# Antibody Fv replacements against a Shewanella EAL domain-containing protein

Target sequence: MEGFYANLHQKELLNLSLEQLHQLAAIDYRHLDVLALAGHKIARLFINIEARIISSLEAELVWLKETLKQQEVELVVEITERLSAKIATTAFASIAKLHDFGVKFALDDFEPQGDLRRHWINTACVDYIKLILPRGFEKSEKVRLDFIDYIYQLKNQAQVKVIVEKVETLEQFLAMELVPYDGLQGYLFSQPEKLAQIELHRHAFG

Starting Fv, numbered sequentially along each chain: VH: EVQLVESGGGLVQPGGSLRLSCAASGYDFSDFYMHWVRQAPGKGLEWVARVYDFFGSTSYNQKFKGRFTLSVDNSKNTAYLQMNSLRAEDTAVYYCARDSLDWWGQGTLVTVSS VL: DIQMTQSPSSLSASVGDRVTITCRSSQSIKHSNGNNYLHWYQQKPGKAPKLLIYTASRLQSGVPSRFSGSGSGTDFTLTISSLQPEDFATYFCSQDYNKQVTFGQGTKVEIK

Modelled complex:
């Protein structure tokens, strides 16, 4: 998904995003029959929205949030890291407004150093932070402890939930015992699947 | 077998520059922190810096702020210490060490003298 | 910075003696996970340091059981229960509790 949309002109990106929102709203999540779900209900739907178009999607995101709520599905909008300082300022105004209307937000691929979105965390408008599992996590106790400490720092700084991404092996998962995560994502839990034109990723919440 | 081999030490004049290398083998280099630690002749151990790619950050001993730069090349399993504006007090054996300092190289001698 | 102070700076001992070396940190290095991030190293002349004890009390693989570590918070001890000829060396403590690493000044153990 990211690679496909990264080079689109803003108008084309907006049109594709609107089509995607309408497709997601039409799905019957209560009776979704996908083998990867193994009879589990979808409780949360995470969608990627580029910061440069979020201001043009405000009404549609509120509508989608309410439509999904009727099926007991929480909408979470993931904001990608592809932004400039100007886009970050404009996007935050929309994020704050949408959050007041009950839309939840996640920071995708959050970088501890230099992330322009880091200033949003203390504003109570960010509900989730997604972190990539550090390389060597299962092999180095020091890397693991520093990652654990960083997650505690984030949660002490703000009321956020943390999702750890790219959990690929059982060894990695077993090493997660003391990590204060709220959710996990990775090939260990499910491979990416397409539903119509939409790529689905399963999040495991603990 | 885990092995760390430092190289690039030698004699350099004050104000000069030198780049040290630490070649690692026997483990997945990018999975662990890498440190540089130095020891002046007859003196104790002094930590210089560490690097870990995930956080995109390098931690330095403030004593060396702006003069020393730690970098890595994962394709070569090698860490580098770029030392600029060298002074006589930088004369030391420079060791590389893994992670929680559980494995050390043999060291490379840097001598800063006119 | 967390300062590490070792005592004594040097000592003389005979083979078979019990040797104790202390290390004090300027602030607690006990992590919320219960571990004390204090480590002990042995260094012989012309050689790199060798890890002996990690996390205050855990013996590194291949290190003789006559070495032991104890302590918590700010006060730590390395003990050699019966000194052997190969144990005459300089010993360092270190902390890596935070993003910084600091060493004690060292304790030289010499033959009496």
């Amino acid at each position: 998904m990211e690679g496909f949309y990264a080079n689109l002109h803003q108008k084309e990106l907006l049109n594709l995003s609107l089509e995607q929102l309408h497709q997601l709203a039409a799905i019957d999540y209560r009776h979704l029959d996908v083998l990867a779900l193994a009879g589990h209900k979808i409780a949360r739907l995470f969608i990627n929205i580029e910061a440069r178009i979020i201001s043009s999607l405000e009404a549609e995101l509120v509508w989608l949030k309410e439509t999904l709520k009727q099926q007991e599905v929480e909408l979470v909008v993931e904001i990608t890291e592809r932004l400039s300082a100007k886009i970050a300022t404009t996007a935050f105004a929309s994020i704050a407004k949408l959050h007041d209307f009950g839309v939840k937000f996640a920071l995708d691929d959050f970088e501890p150093q230099g992330d322009l979105r880091r200033h949003w965390i203390n504003t109570a408008c960010v509900d989730y932070i997604k972190l990539i599992l550090p390389r060597g996590f299962e092999k180095s106790e020091k890397v693991r402890l520093d990652f654990i400490d960083y997650i505690y720092q984030l949660k002490n700084q703000a009321q956020v939930k943390v999702i750890v991404e790219k959990v690929e092996t059982l060894e990695q998962f077993l090493a997660m015992e003391l990590v204060p995560y709220d959710g996990l994502q990775g090939y260990l839990f499910s491979q990416p699947e397409k539903l119509a034109q939409i790529e689905l990723h399963r999040h495991a919440f603990g | 077998e885990v092995q760390l081999v430092e190289s690039g030490g030698g004699l350099v004049q004050p104000g000069g520059s030198l780049r040290l290398s630490c070649a690692a083998s026997g483990y997945d280099f990018s999975d662990f922190y890498m440190h540089w630690v130095r020891q002046a002749p007859g003196k104790g151990l002094e930590w210089v810096a560490r690097v870990y790619d995930f956080f995109g950050s390098t931690s330095y001993n403030q004593k060396f702020k702006g003069r020393f730069t730690l970098s890595v090349d994962n394709s070569k399993n090698t860490a580098y210490l770029q030392m600029n504006s060298l002074r006589a007090e930088d004369t030391a054996v420079y060791y590389c060490a893994r992670d929680s300092l559980d494995w050390w190289g043999q060291g490379t001698l840097v001598t800063v003298s006119s | 910075d967390i300062q590490m102070t070792q005592s004594p700076s040097s000592l003389s001992a005979s083979v078979g003696d019990r040797v104790t070396i202390t290390c004090r940190s300027s602030q607690s290095i006990k992590h919320s996970n219960g571990n004390n991030y204090l480590h002990w190293y042995q260094q012989k002349p012309g050689k790199a340091p060798k890890l002996l004890i990690y996390t205050a009390s855990r013996l590194q693989s291949g290190v003789p059981s006559r070495f032991s570590g104890s302590g918590s918070g700010t006060d730590f001890t390395l003990t050699i229960s019966s000194l052997q000829p190969e144990d005459f060396a300089t010993y360092f403590c270190s902390q890596d509790y935070n993003k910084q690493v600091t060493f004690g000044q060292g304790t030289k153990v010499e033959i009496k």

All structures and outcomes here were computed, and none has been tested experimentally.

## Round 1: VH Tyr33 to Lys

VH Tyr33 to Lys scored below the starting design. In CDR-H1, the tyrosine had rested against target Lys142 and Val143 and hydrogen-bonded to Asp146. The variant could not be placed reliably, perhaps because lysine lacked the ring and brought positive charge near Lys142.

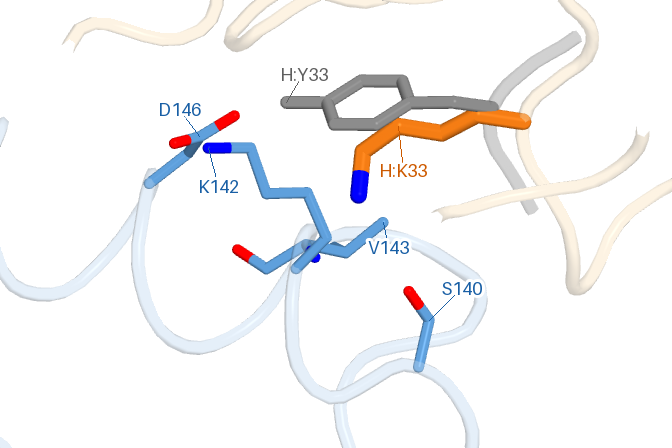
VH Tyr33 (gray) to Lys (orange), overlaid on the earlier pose, with target Ser140, Lys142, Val143 and Asp146 in blue. In every panel, a dashed line is a polar contact in that particular model; some don't hold up in repeat predictions, and the text doesn't count them.

## Round 2: VL Asp96 to Glu

VL Asp96 to Glu left the prediction essentially unchanged. This CDR-L3 position traded a backbone hydrogen bond to target Lys142 for a salt bridge with it. The longer acid also approached target Asp146, where repulsion may have cancelled any benefit.

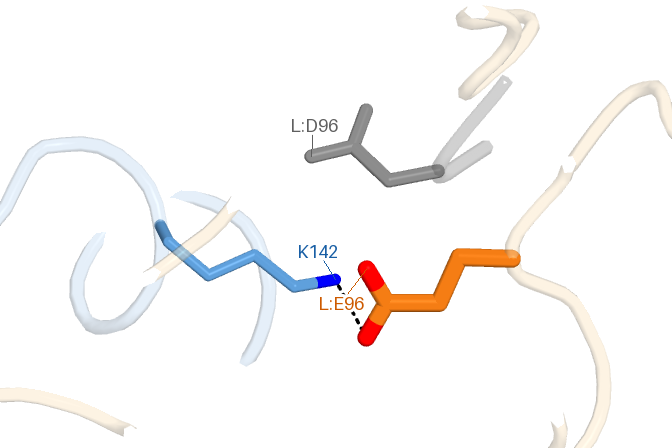
VL Asp96 to Glu beside target Lys142.

## Round 3: VH Asp31 to Thr and Asp99 to Gln

Together, VH Asp31 to Thr and Asp99 to Gln produced a large predicted loss. Asp31 in CDR-H1 had formed salt bridges with target Arg135 and Lys139 and a hydrogen bond to the Gly136 backbone. Asp99 in CDR-H3 had hydrogen-bonded to target Ser140. The resulting pose was uncertain, and neither replacement could be blamed individually.

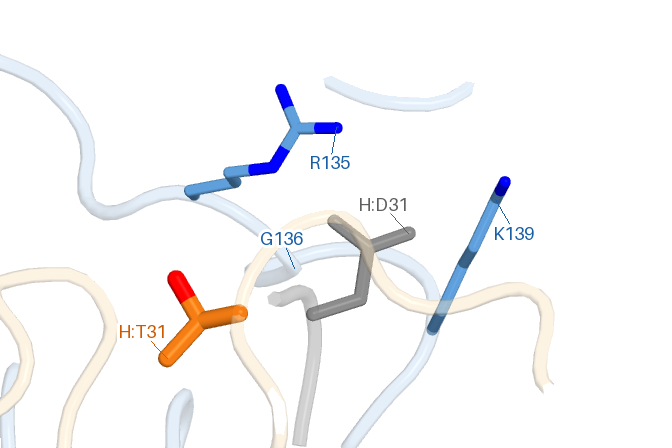
VH Asp31 to Thr, overlaid on the earlier pose, with target Arg135, Gly136 and Lys139.

## Round 4: VH Arg50 to Pro

VH Arg50 to Pro came out far behind in the prediction. The CDR-H2 arginine had paired with target Asp146, despite lying near the like-charged Lys142. No dependable complex emerged with proline, which cannot form that salt bridge and may also have distorted the backbone.

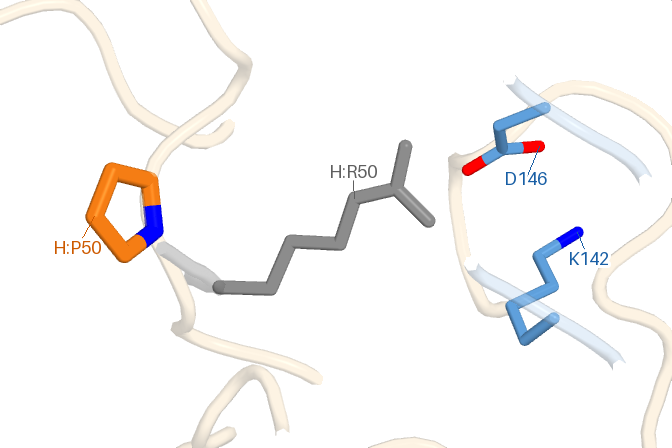
VH Arg50 to Pro, overlaid on the earlier pose, with target Lys142 and Asp146.

## Round 5: VH Tyr52 to Asp

Changing VH Tyr52 to Asp was predicted to diminish binding sharply. This CDR-H2 tyrosine had covered target Pro134 and Val143 while hydrogen-bonding to the Arg135 backbone. The variant's placement was unresolved, but a short, charged side chain was probably a poor match for that nonpolar surface.

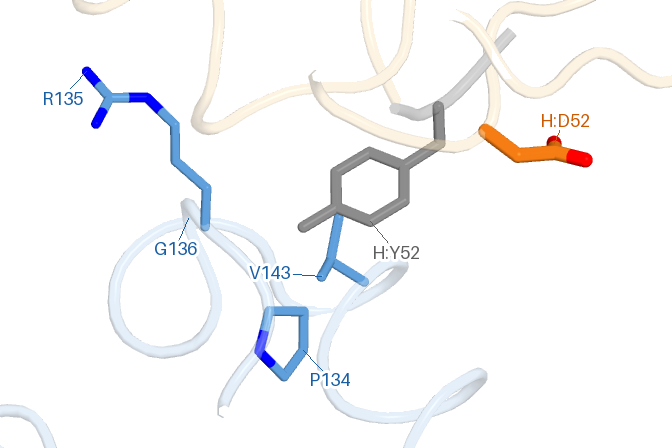
VH Tyr52 to Asp, overlaid on the earlier pose, with target Pro134, Arg135, Gly136 and Val143.

## Round 6: VH Tyr33 to Asp and Phe54 to Met

The combination of VH Tyr33 to Asp and Phe54 to Met scored far below the starting design. Phe54 in CDR-H2 had nestled against target Ile132, Pro134 and Phe147, and the variant found no trustworthy pose. Losing the Tyr33 ring may have mattered, as in round 1, but its effect could not be separated from the methionine's.

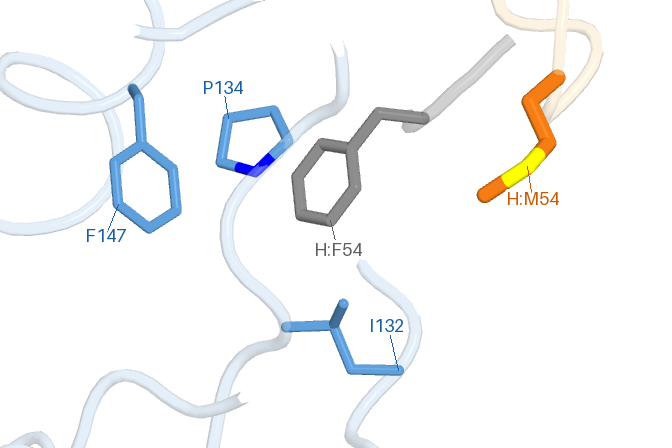
VH Phe54 to Met, overlaid on the earlier pose, with target Ile132, Pro134 and Phe147.

## Round 7: VH Phe29 to Ile

VH Phe29 to Ile came out ahead in the prediction and became the current lead. Neither residue at this CDR-H1 position touched the target consistently. Elsewhere, VL His31 gained contact with target Leu145. The contacts did not clearly explain the gain, though the loop may have settled differently.

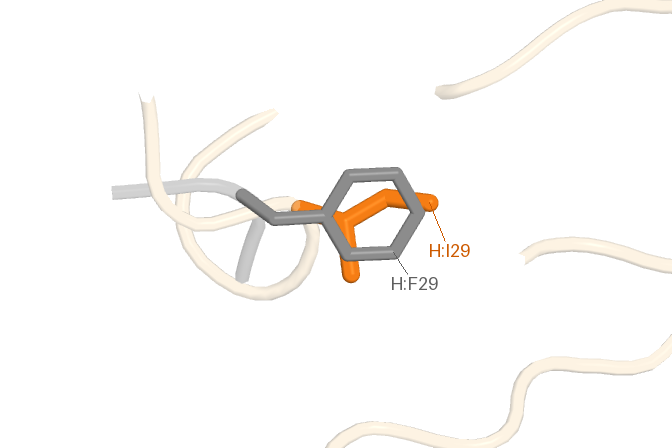
VH Phe29 to Ile, with no target residue close enough to draw.

## Round 8: VL His31 to Tyr

VL His31 to Tyr scored level with the current lead and was not kept. The CDR-L1 histidine had touched target Leu145 and hydrogen-bonded to Asp149. Tyrosine still leaned on Asp149 but left Leu145 and bonded to Asp146 instead. Other contacts appeared, including a salt bridge from VL Arg58 to target Glu141, without net benefit.

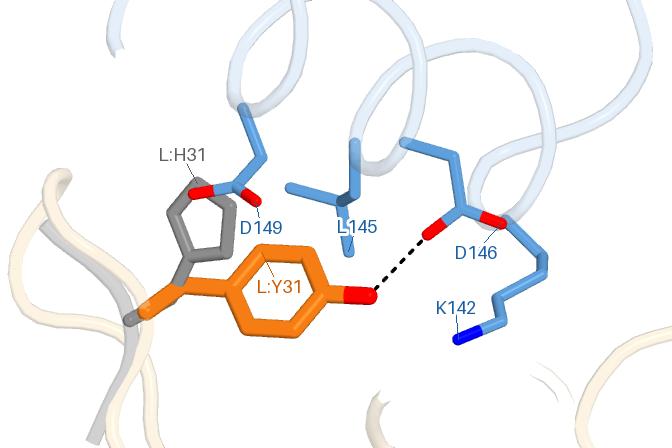
VL His31 to Tyr, with the old binder overlaid on the new pose, near target Lys142, Leu145, Asp146 and Asp149.

## Round 9: VH Ser30 to Gly and Phe32 to Gly

VH Ser30 to Gly and Phe32 to Gly jointly gave a predicted gain, and both joined Ile29 in the current lead. In CDR-H1, Ser30 had hydrogen-bonded to target Arg135, and Phe32 had lain against Lys139 and Ser140. The glycines only grazed the target. Meanwhile, VL Tyr37 gained a hydrogen bond to target Glu141, and VL His31 lost its hold on Leu145 and Asp149. A smaller, more flexible loop may have let the Fv reseat, though neither glycine was tried alone.

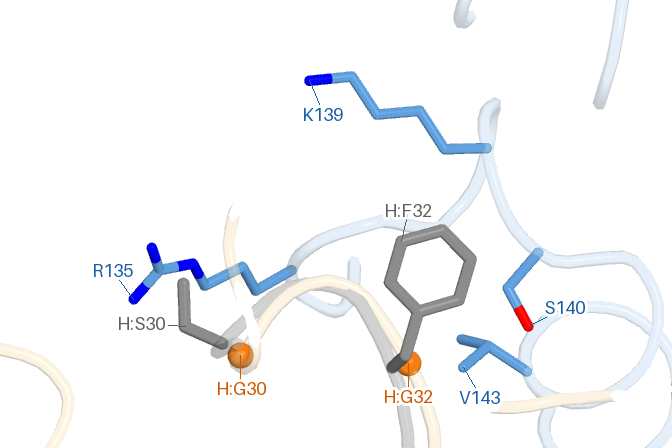
VH Ser30 to Gly and Phe32 to Gly near target Arg135, Lys139, Ser140 and Val143.

## Round 10: VH Phe55 to Tyr

VH Phe55 to Tyr made no appreciable difference to the prediction, so Phe55 stayed. Both CDR-H2 rings contacted target Pro134 and Phe147. Tyrosine reached Pro112 and hydrogen-bonded to the Ile132 backbone but gave up Asp146 and Tyr150, apparently an even exchange.

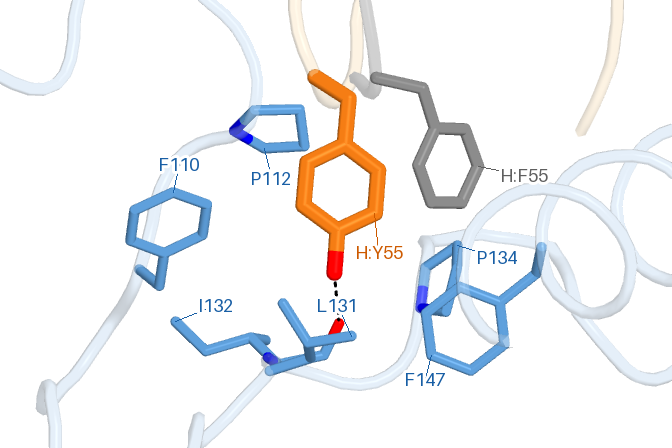
VH Phe55 to Tyr, with the old binder overlaid on the new pose, near target Phe110, Pro112, Leu131, Ile132, Pro134 and Phe147.

## Round 11: VH Asp31 to Thr

On its own, VH Asp31 to Thr tied with the current lead and was set aside. Threonine kept contact with target Gly136 but lost the salt bridges to Arg135 and Lys139, which therefore seemed dispensable here. This cast suspicion on VH Asp99 to Gln in round 3, although CDR-H1 had changed since then.

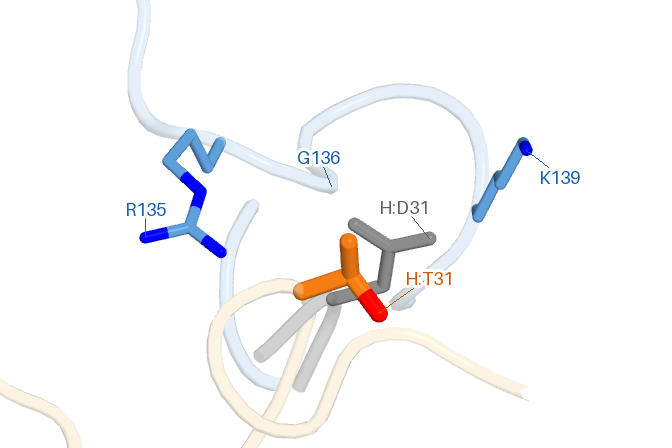
VH Asp31 to Thr near target Arg135, Gly136 and Lys139.

## Round 12: VH Ser57 to Trp

VH Ser57 to Trp was predicted to boost binding greatly and was carried forward. The CDR-H2 serine had made no lasting target contact, whereas tryptophan spread across Pro112, Gln113, Asp146, Phe147 and Tyr150. It took over Asp146 and Tyr150 from VH Phe55, while VH Tyr52 gained contact with target Pro134, and VH Phe54 with Ile132 and Arg135. The broad indole ring probably helped by burying a partly aromatic patch beyond serine's reach.

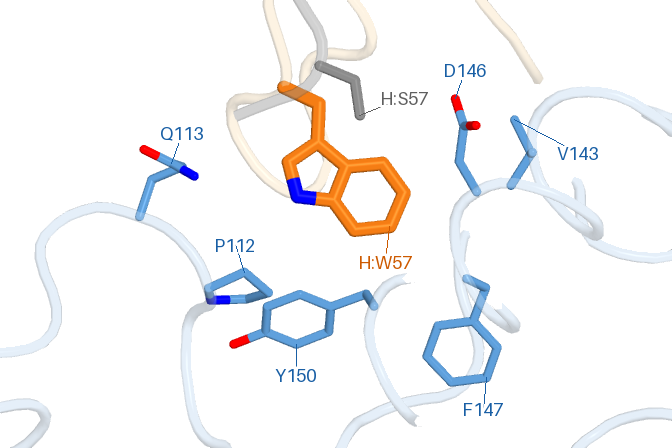
VH Ser57 to Trp beside target Pro112, Gln113, Val143, Asp146, Phe147 and Tyr150.

## Round 13: VH Asp31 to Gly

With VH Asp31 to Gly, the design scored far below the current lead. Aspartate had contacted target Arg135, Gly136 and Lys139, and the variant could not be positioned with confidence. Because threonine had been tolerated, lost charge was an unlikely sole cause. More plausibly, a run of glycines from VH 30 to 32 left the loop too loose, or the contact with target Gly136 needed a side chain.

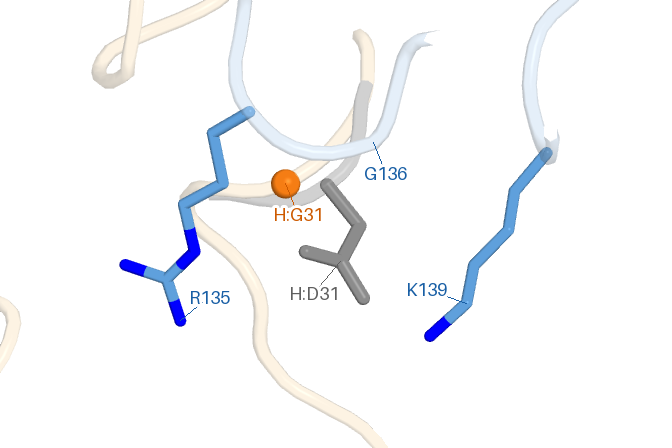
VH Asp31 to Gly, overlaid on the earlier pose, with target Arg135, Gly136 and Lys139.

## Round 14: VH Gly56 to Tyr

VH Gly56 to Tyr brought neither a predicted gain nor a loss and was not adopted. Both residues at this CDR-H2 position merely brushed target Gln113, suggesting that the added ring found little surface to cover.

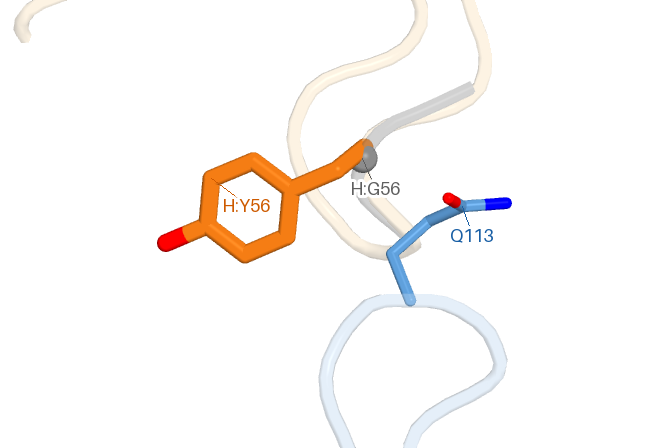
VH Gly56 to Tyr near target Gln113.

## The final design and what the predictions favor

The best design came from round 12 and carried VH Phe29 to Ile, Ser30 to Gly, Phe32 to Gly and Ser57 to Trp. It scored far above the start, with a confidently modelled interface.

Final Fv: VH: EVQLVESGGGLVQPGGSLRLSCAASGYDIGDGYMHWVRQAPGKGLEWVARVYDFFGWTSYNQKFKGRFTLSVDNSKNTAYLQMNSLRAEDTAVYYCARDSLDWWGQGTLVTVSS VL: DIQMTQSPSSLSASVGDRVTITCRSSQSIKHSNGNNYLHWYQQKPGKAPKLLIYTASRLQSGVPSRFSGSGSGTDFTLTISSLQPEDFATYFCSQDYNKQVTFGQGTKVEIK

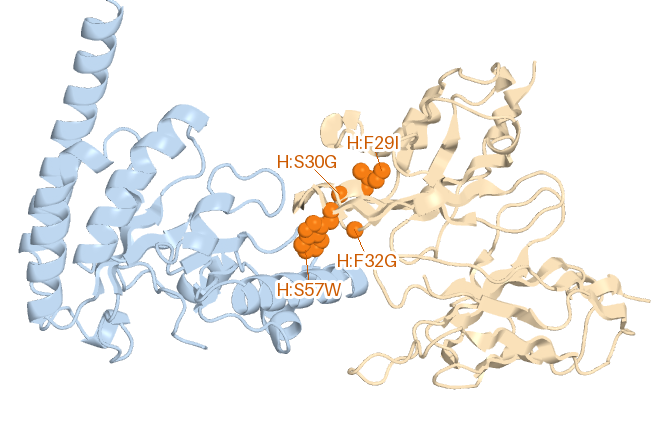
The final complex, with the target pale blue, the binder pale orange and side chains that differ from the start as orange spheres.

The predictions favored aromatic coverage of the target's helix face at Val143, Phe147 and Tyr150 and the neighboring Pro112 and Pro134. VH Trp57 gave the largest gain there, alongside VH Tyr33, Tyr52 and Phe54, with either Phe or Tyr at VH 55.

Around this patch, the favored design met target Asp146 with VH Tyr33, VH Arg50 and VL Lys99. It offered hydrogen bonds from VH Asp99 to target Ser140, and from VL Asn35 and Tyr37 to Glu141. In CDR-H1, the predictions preferred Ile29 and the Gly30 and Gly32 pair, with Asp or Thr between the glycines.

They argued against lysine at VH 33, proline at VH 50, aspartate at VH 52 and glycine at VH 31, and gave reason for caution in changing VH Asp99. Extra salt bridges or hydrogen bonds alone earned little predicted benefit compared with a large ring placed where there was target surface to bury.